Substitutions in an antibody Fv directed at an Enterococcus immunoglobulin-like domain-containing protein

The binder, an antibody Fv, covered a surface formed mostly by loops on its target, an immunoglobulin-like domain-containing protein from Enterococcus. This surface combined an acidic loop, several lysines and scattered hydrophobic side chains. All structures and effects described here were computed, and none was measured.

Target sequence: MTIDPYIYGSENITGQYTGAVESGKLYVNKKYSGVIGGTFIDGRFKFYALHRFGAEDLVELEGLSGDNKVLVEKQVVKIKQNLKEAEI

Starting design: VH: QVQLQQSGPRLVRPSQTLSLTCAISGDSISSGGQSWSWIRQSPSRGLEWLGRTRYSFIVSNEYAVSVKSRITVNPDTSRNQFTLQLNSVTPEDTALYYCARYYISRDGLLSRYWGQGTLVTVSS VL: QSALTQPASVSGSPGQSITISCTGTSSDYDLLEVVTWYQQHPDKAPKVLLYYADERASGVSSRFSGSKSGNTASLTISGLQAEDQADYHCSSPDSDSRRVFGGGTKLTVL

Modelled complex:
């Protein structure tokens, strides 16, 4: 599972996966967020992200099988911001 | 350009409340998901994160354990600023106080905008 | 005590390489993958050097590099120059959305 850089405020975290991954389990600051989800189709995934963390948080996704077995250990979601860098 | 301008007293007596203000220009305190922090620095303690306020769809505050019982960080959207209140100060609260904002650009430019710093002395 | 441990000081000569460690003291701080490294010159606010343990901030020389292994993050400065003489700080979130700093490291360039 490879997670694309997430532009803060985007609807989804996106990336690529291989094997039998069917869902993502979201962790925020090392705690399970209460969210398991995502759409995993044809080697690409989308995971709904709005209002689930702040830009400075440690955000991780874990890849799960259809029976909720861990197939991909937690990976950091790198957060980028989509604004106003030129104002620096 | 984002700028953080600090104001507040430089001398505070023991047992009083330390109050500092951080005024923001070039961005809005309510621009979502940003973390607006207070950090202090002293020779004995180094850099010490004190707390933050975060605007998302709700206001969320978090404080360091060492000061949690005495600290409040408040946003003020109408004045585009945020404040620090630290109650019941002692000489150990003498430090250089900074306000700061966490920011990571789309191109990977990481910036944390810092205020100019305010040296606060707690002394009788 | 800080939850992140740094050496109090390190020193090196111009042109040498040095490494500054940042070690977590609890399994709750074992994810140093999001460590931020700061450089601070006298009378100035800290400046970000690295974030996500090994990504350089824009405008930061490639002489600055980062790594992590287990519960330790490391900042390496190669080709030391006089202007590298500064304090260096590591920072990481904890499990309760708080940020913590290491105790800081004074780098002396001899």
């Amino acid at each position: 599972m490879t997670i694309d850089p997430y532009i803060y405020g985007s609807e989804n975290i996106t990336g690529q996966y291989t094997g039998a991954v069917e869902s993502g389990k979201l962790y925020v600051n090392k705690k399970y967020s209460g969210v398991i989800g995502g759409t995993f189709i044809d080697g690409r995934f989308k995971f709904y992200a709005l209002h689930r963390f702040g830009a400075e948080d440690l955000v991780e996704l874990e890849g799960l099988s259809g029976d909720n077995k861990v197939l991909v250990e937690k990976q950091v979601v790198k957060i980028k911001q989509n604004l106003k860098e030129a104002e620096i | 350009q984002v700028q953080l301008q600090q104001s507040g007293p430089r001398l505070v007596r023991p047992s009083q409340t330390l109050s500092l203000t951080c005024a923001i220009s070039g961005d809005s305190i309510s621009s979502g998901g940003q973390s607006w922090s207070w950090i202090r620095q002293s020779p004995s303690r180094g850099l010490e994160w004190l707390g933050r306020t975060r605007y998302s769809f709700i206001v969320s505050n978090e404080y360091a354990v060492s000061v949690k019982s005495r600290i409040t960080v408040n946003p003020d959207t109408s004045r585009n600023q945020f404040t620090l209140q630290l109650n019941s100060v002692t000489p150990e609260d003498t430090a250089l106080y900074y306000c700061a904002r966490y920011y990571i650009s789309r191109d990977g430019l990481l910036s944390r905008y810092w205020g100019q710093g305010t040296l606060v002395t707690v002394s009788s | 005590q800080s939850a992140l441990t740094q050496p109090a000081s390190v020193s090196g000569s111009p042109g040498q390489s040095i490494t500054i460690s940042c070690t977590g003291t609890s399994s709750d701080y074992d994810l140093l993958e999001v460590v931020t490294w700061y450089q601070q010159h006298p009378d100035k606010a800290p400046k970000v050097l690295l974030y996500y343990a090994d990504e350089r901030a824009s405008g930061v020389s490639s002489r600055f590099s980062g790594s992590k292994s287990g519960n330790t993050a490391s900042l390496t400065i190669s080709g030391l120059q006089a202007e590298d003489q500064a304090d260096y700080h590591c920072s990481s979130p904890d499990s309760d959305s708080r940020r913590v700093f290491g105790g800081g490291t004074k780098l002396t360039v001899l």

Binder residues are marked HC (heavy chain) or LC (light chain), and unmarked residues belong to the target. Numbering is sequential along each chain and follows no antibody scheme. In the starting model, the HC loops met Glu56, Asp57 and the stretch from Lys80 to Leu83, while the LC reached Lys30, Leu58, Val76, Lys78 and Lys80. Each design was compared with its parent, the best design up to that point.

Taken alone, leucine in place of HC Ser56 was predicted to tighten binding. In CDR-H2, the serine had only grazed Tyr8, whereas leucine rested against Phe53, whose aromatic ring probably suited a hydrophobic partner. This design became the parent.

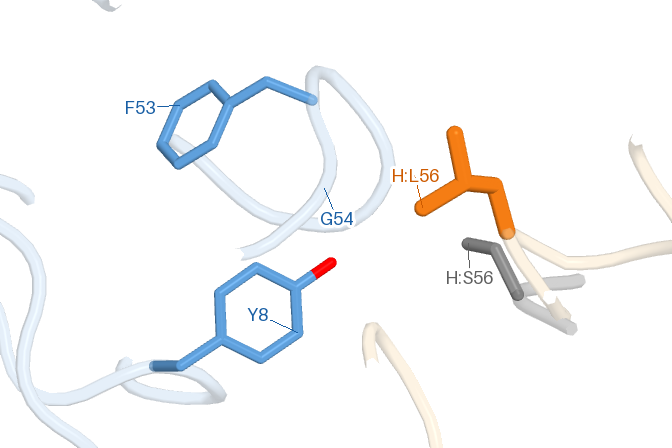
Leucine (orange) in place of HC Ser56 (gray), with target residues Tyr8, Phe53 and Gly54 in blue. These views use one predicted model apiece and draw its polar contacts as dashes; the discussion ignores those that don't recur across predictions.

For lysine in place of HC Arg106, predicted affinity was compromised. This CDR-H3 residue kept its backbone hydrogen bond with Gln81 but lost its packing against Ile7 and Asn82 and its hydrogen bond to Asn82. Other HC contacts with Ala55, Lys84 and Glu87 also disappeared. Positive charge alone apparently could not replace arginine's broad, flat guanidinium group.

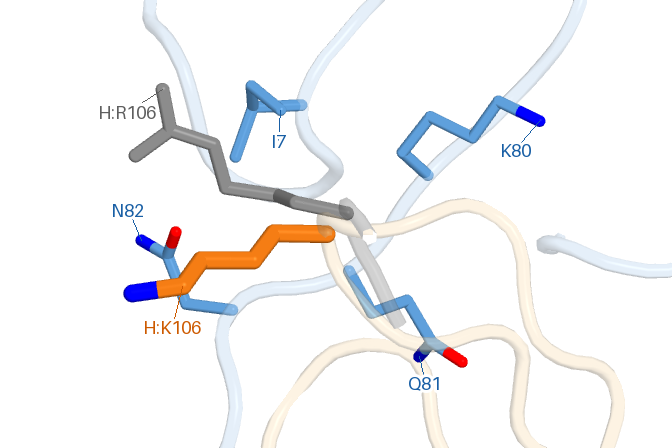
Lysine in place of HC Arg106, with Ile7, Lys80, Gln81 and Asn82.

In the computational screen, asparagine in place of LC Ser97 was predicted to strengthen binding. The CDR-L3 serine had hydrogen-bonded to Asn29. Asparagine lay against that residue and bonded to Asp57 and the Glu56 backbone, suggesting that its longer amide side chain reached the acidic loop more readily. Although some contacts were lost, including that of HC Leu56 with Phe53, the substitution was carried forward.

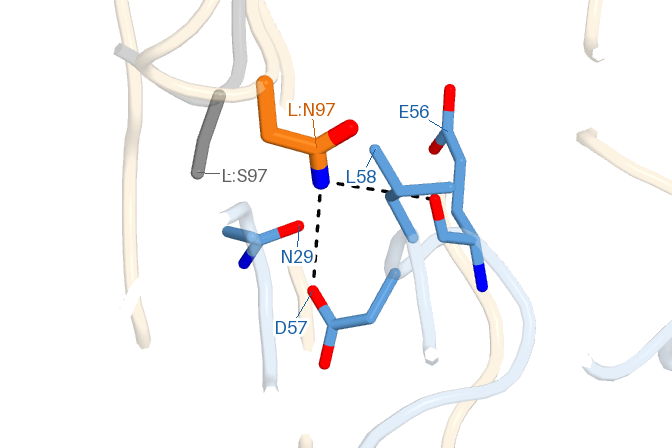
Asparagine in place of LC Ser97, with Asn29, Glu56 and Asp57, and the earlier binder overlaid on the new pose.

Introducing alanine in place of HC Ser105 decreased the modelled affinity. Both residues made only glancing contact from CDR-H3, but with alanine the adjacent HC Ile104 lost its packing against Lys80 and a hydrogen bond to Gln81. The serine may therefore have helped to position its neighbour, and it was retained.

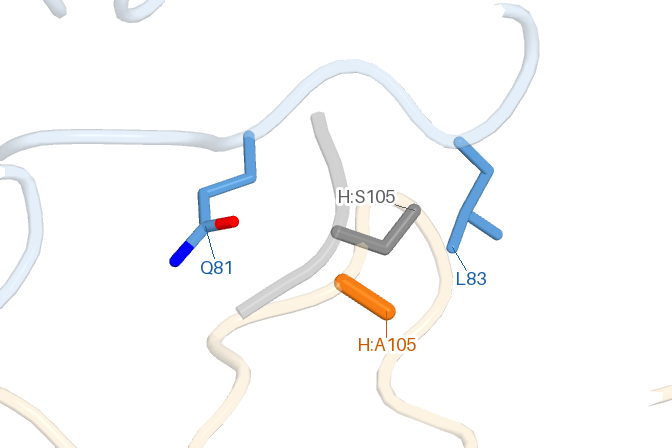
Alanine in place of HC Ser105, with Gln81 and Leu83.

The next design carried methionine in place of HC Leu109, and its predicted affinity was neither raised nor lowered. Either hydrophobic side chain at this CDR-H3 position merely brushed Leu83. HC Tyr103 gained a hydrogen bond to the Leu83 backbone without evident benefit, and the parent stood.

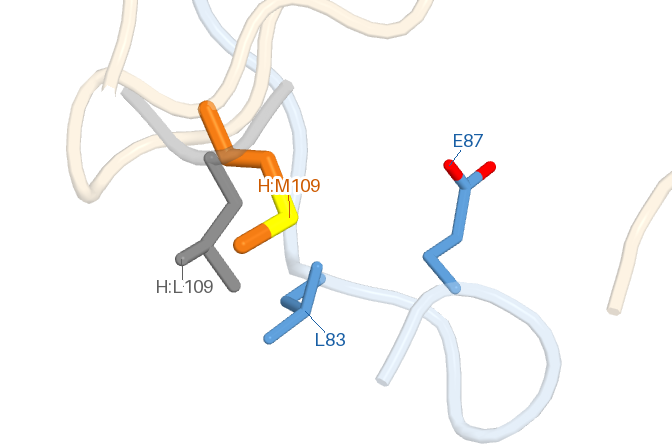
Methionine in place of HC Leu109, with Leu83 and Glu87.

On its own, aspartate in place of LC Tyr51 was expected to loosen binding. This framework tyrosine had lain against Lys80, while aspartate made no lasting target contact. Despite its complementary charge, it was probably too short to reach the lysine. Hydrogen bonds from HC Ile104 to Gln81 and from LC Asn97 to Glu56 were also lost.

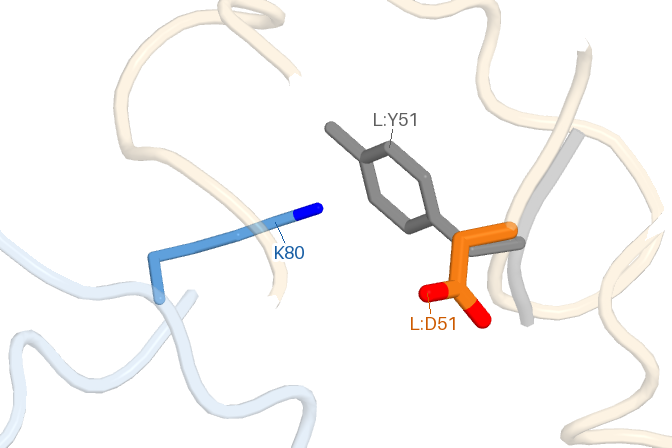
Aspartate in place of LC Tyr51, with Lys80.

With tryptophan in place of HC Ile104, computed affinity was severely compromised. The CDR-H3 isoleucine had packed against Lys80 while its backbone hydrogen-bonded with Gln81. Tryptophan only leaned on Gln81, the binder shifted, and HC Tyr103 and HC Arg106 lost contacts. The bulky indole seemed not to fit the original arrangement, and new contacts elsewhere did not compensate.

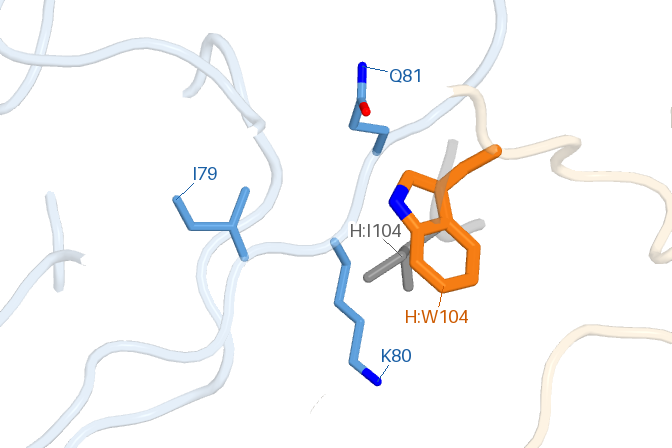
Tryptophan in place of HC Ile104, with Ile79, Lys80 and Gln81.

Glycine in place of LC Asn97 was predicted to weaken binding. Without a side chain, this position scarcely reached Asn29 and no longer bonded to Glu56 or Asp57, which supported the inferred value of the amide. LC Asp96 gained a salt bridge with Lys31, but the asparagine was kept.

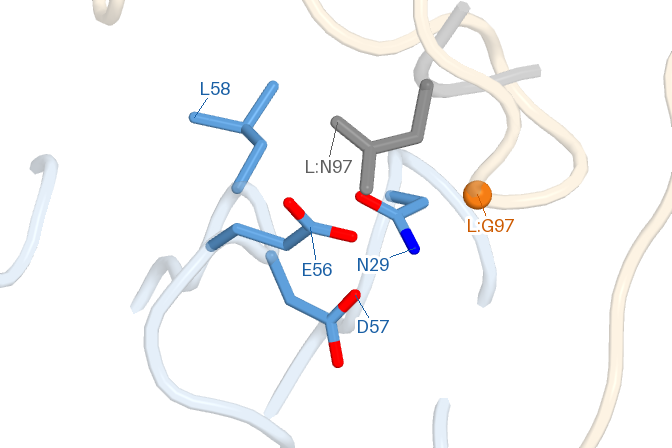
Glycine in place of LC Asn97, with Asn29, Glu56 and Asp57.

Introducing glycine in place of HC Ser111 reduced the predicted affinity. Neither residue at this CDR-H3 position touched the target consistently, so direct contacts did not explain the result. HC Ile104 lost a hydrogen bond to Gln81, possibly because glycine made the loop more flexible.

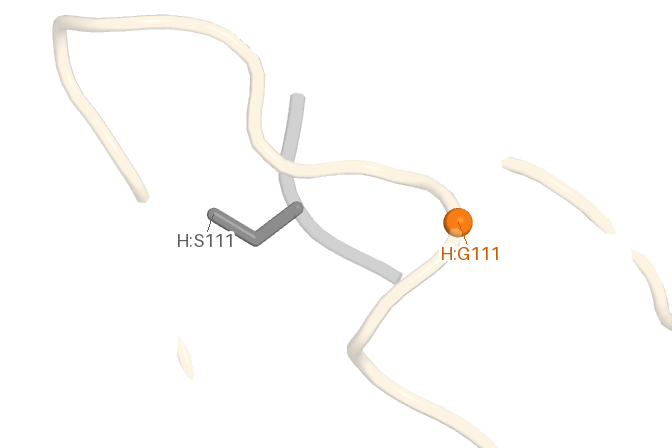
Glycine in place of HC Ser111, with the earlier binder overlaid on the new pose.

Another design had leucine in place of LC Arg99. Relative to the parent, its modelled affinity was greatly lowered. The CDR-L3 arginine had lain against Glu56 and formed a salt bridge with it, whereas the shorter, uncharged leucine found no stable partner. Loss of this charge pair was the likely cause, although the salt bridge between LC Asp30 and Lys30 also broke.

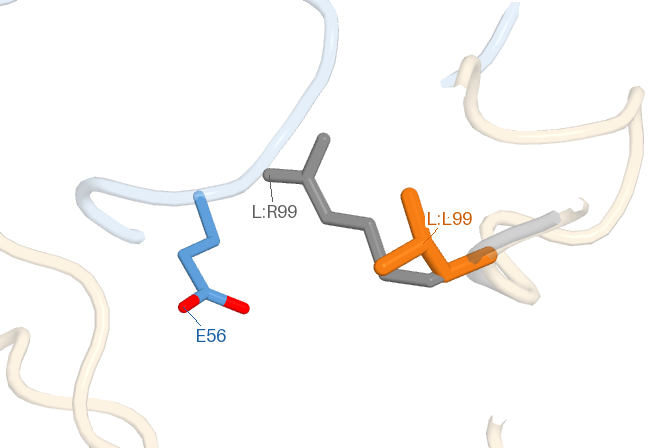
Leucine in place of LC Arg99, with Glu56.

Taken alone, lysine in place of HC Tyr103 gave a design expected to bind far less tightly than the parent. The CDR-H3 tyrosine had packed against Gln81 and hydrogen-bonded to Glu87 and the Asn82 backbone. Lysine instead met Leu83 and paired with Glu85, while HC Ile104 lost its hydrogen bonding with Gln81. The new salt bridge was apparently a poor exchange for that hold.

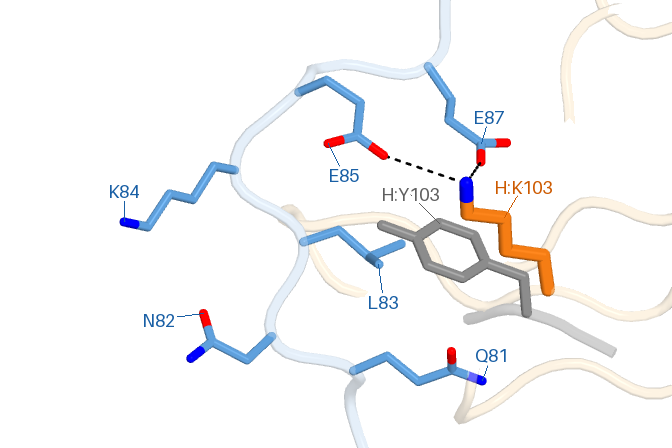
Lysine in place of HC Tyr103, with Gln81, Asn82, Leu83, Glu85 and Glu87.

For tyrosine in place of HC Arg106, predicted affinity was improved. Tyrosine gave up the backbone hydrogen bond with Gln81 but kept the contact with Ile7 and added one with Lys80. Its ring plausibly suited the hydrocarbon portions of those side chains. Elsewhere, HC Gly33 gained a backbone hydrogen bond with Ala55, and LC Val34 settled against Leu58. This design became the parent.

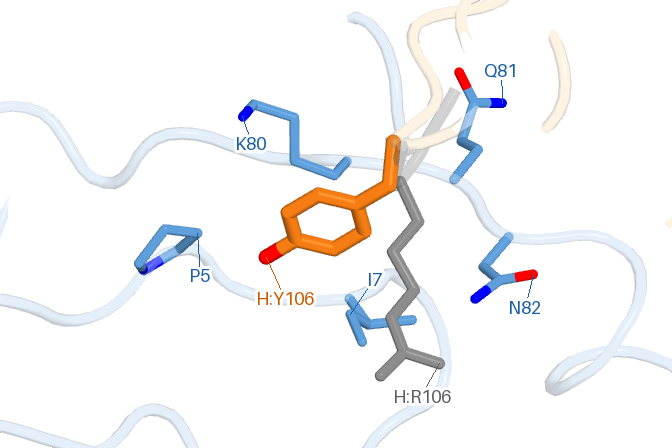
Tyrosine in place of HC Arg106, with Pro5, Ile7, Lys80 and Gln81.

Screened on this new parent, leucine in place of LC Arg99 was predicted to weaken binding sharply. The salt bridge with Glu56 again vanished, and leucine offered nothing in return. This time LC Asp30 lost no contact, which pointed more firmly to the Glu56 pairing as the cause.

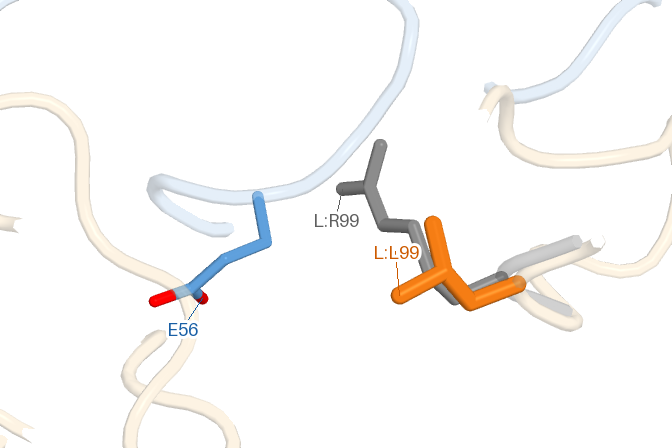
Leucine in place of LC Arg99 in the HC Tyr106 background, with Glu56.

Introducing lysine in place of HC Tyr106 decreased the computed affinity. Lysine touched Ile7 and Asn82 and hydrogen-bonded with Gln81 and Asn82, but lacked tyrosine's packing against Lys80. Since it had also fared worse than arginine, the position seemed to prefer a broad, flat group to a slender chain, even when that chain made polar contacts.

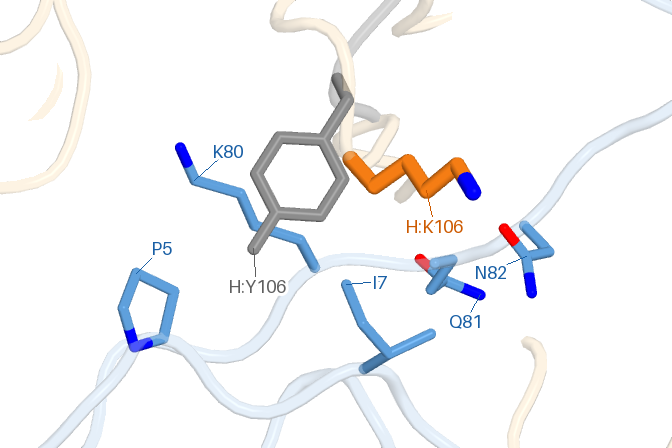
Lysine in place of HC Tyr106, with Ile7, Lys80, Gln81 and Asn82.

A further design carried asparagine in place of HC Arg52, and its predicted affinity fell far below the parent's. The CDR-H2 arginine had rested against Glu56 in a salt bridge, while the short, neutral asparagine held no persistent contact. Glu56 thus appeared to need a positive partner from the HC as well as from the LC.

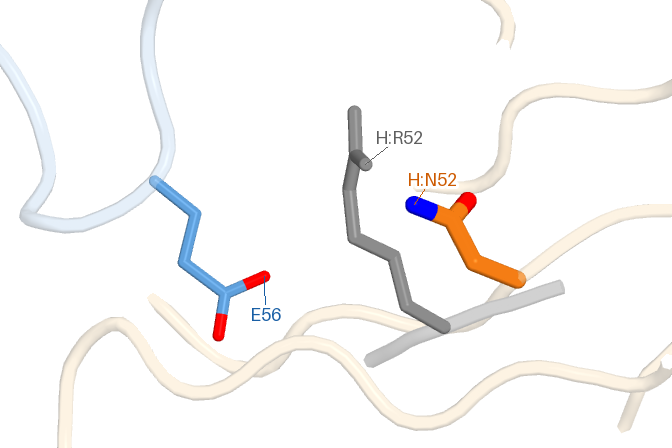
Asparagine in place of HC Arg52, with Glu56.

By itself, tyrosine in place of LC Leu31 gave a design expected to bind about as tightly as the parent. In CDR-L1, tyrosine preserved leucine's packing against Lys30 and also reached Leu58, while LC Glu55 lost its packing against Lys78. These changes may have offset each other, and the substitution was not adopted.

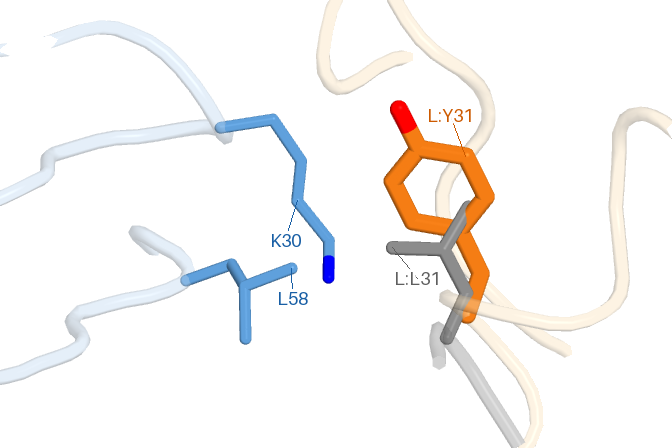
Tyrosine in place of LC Leu31, with Lys30 and Leu58.

The best design overall combined leucine in place of HC Ser56, tyrosine in place of HC Arg106 and asparagine in place of LC Ser97. It was predicted to bind far better than the starting design, and its interface was modelled with moderate confidence.

Final design: VH: QVQLQQSGPRLVRPSQTLSLTCAISGDSISSGGQSWSWIRQSPSRGLEWLGRTRYLFIVSNEYAVSVKSRITVNPDTSRNQFTLQLNSVTPEDTALYYCARYYISYDGLLSRYWGQGTLVTVSS VL: QSALTQPASVSGSPGQSITISCTGTSSDYDLLEVVTWYQQHPDKAPKVLLYYADERASGVSSRFSGSKSGNTASLTISGLQAEDQADYHCSSPDSDNRRVFGGGTKLTVL

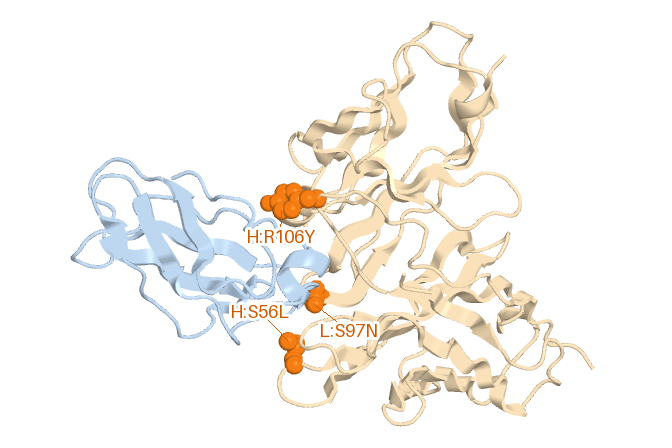
The final complex, with the target in pale blue, the binder in pale orange and the substituted side chains as orange spheres.

Overall, the predictions favored a binder anchored on the acidic loop and on the segment around Lys80 and Gln81. The acidic loop called for long, positive side chains, with HC Arg52 and LC Arg99 pairing with Glu56, and for the amide of LC Asn97 beside Asn29 and Asp57. The other segment suited aromatic rings at HC Tyr103, HC Tyr106 and LC Tyr51, along with the moderately sized, hydrophobic HC Ile104, whose backbone bonded to Gln81. HC Leu56 was also favored, although its Phe53 contact was absent from the final model, and HC Leu109 and LC Leu31 tolerated the replacements tried.

The predictions weighed most heavily against removing either arginine from Glu56, crowding HC position 104 with tryptophan, or exchanging HC Tyr103 for lysine. They also disfavored lysine at HC position 106, aspartate at LC position 51, glycine at LC position 97, and trimming HC Ser105 or HC Ser111, which may have supported CDR-H3 despite having little or no contact with the target.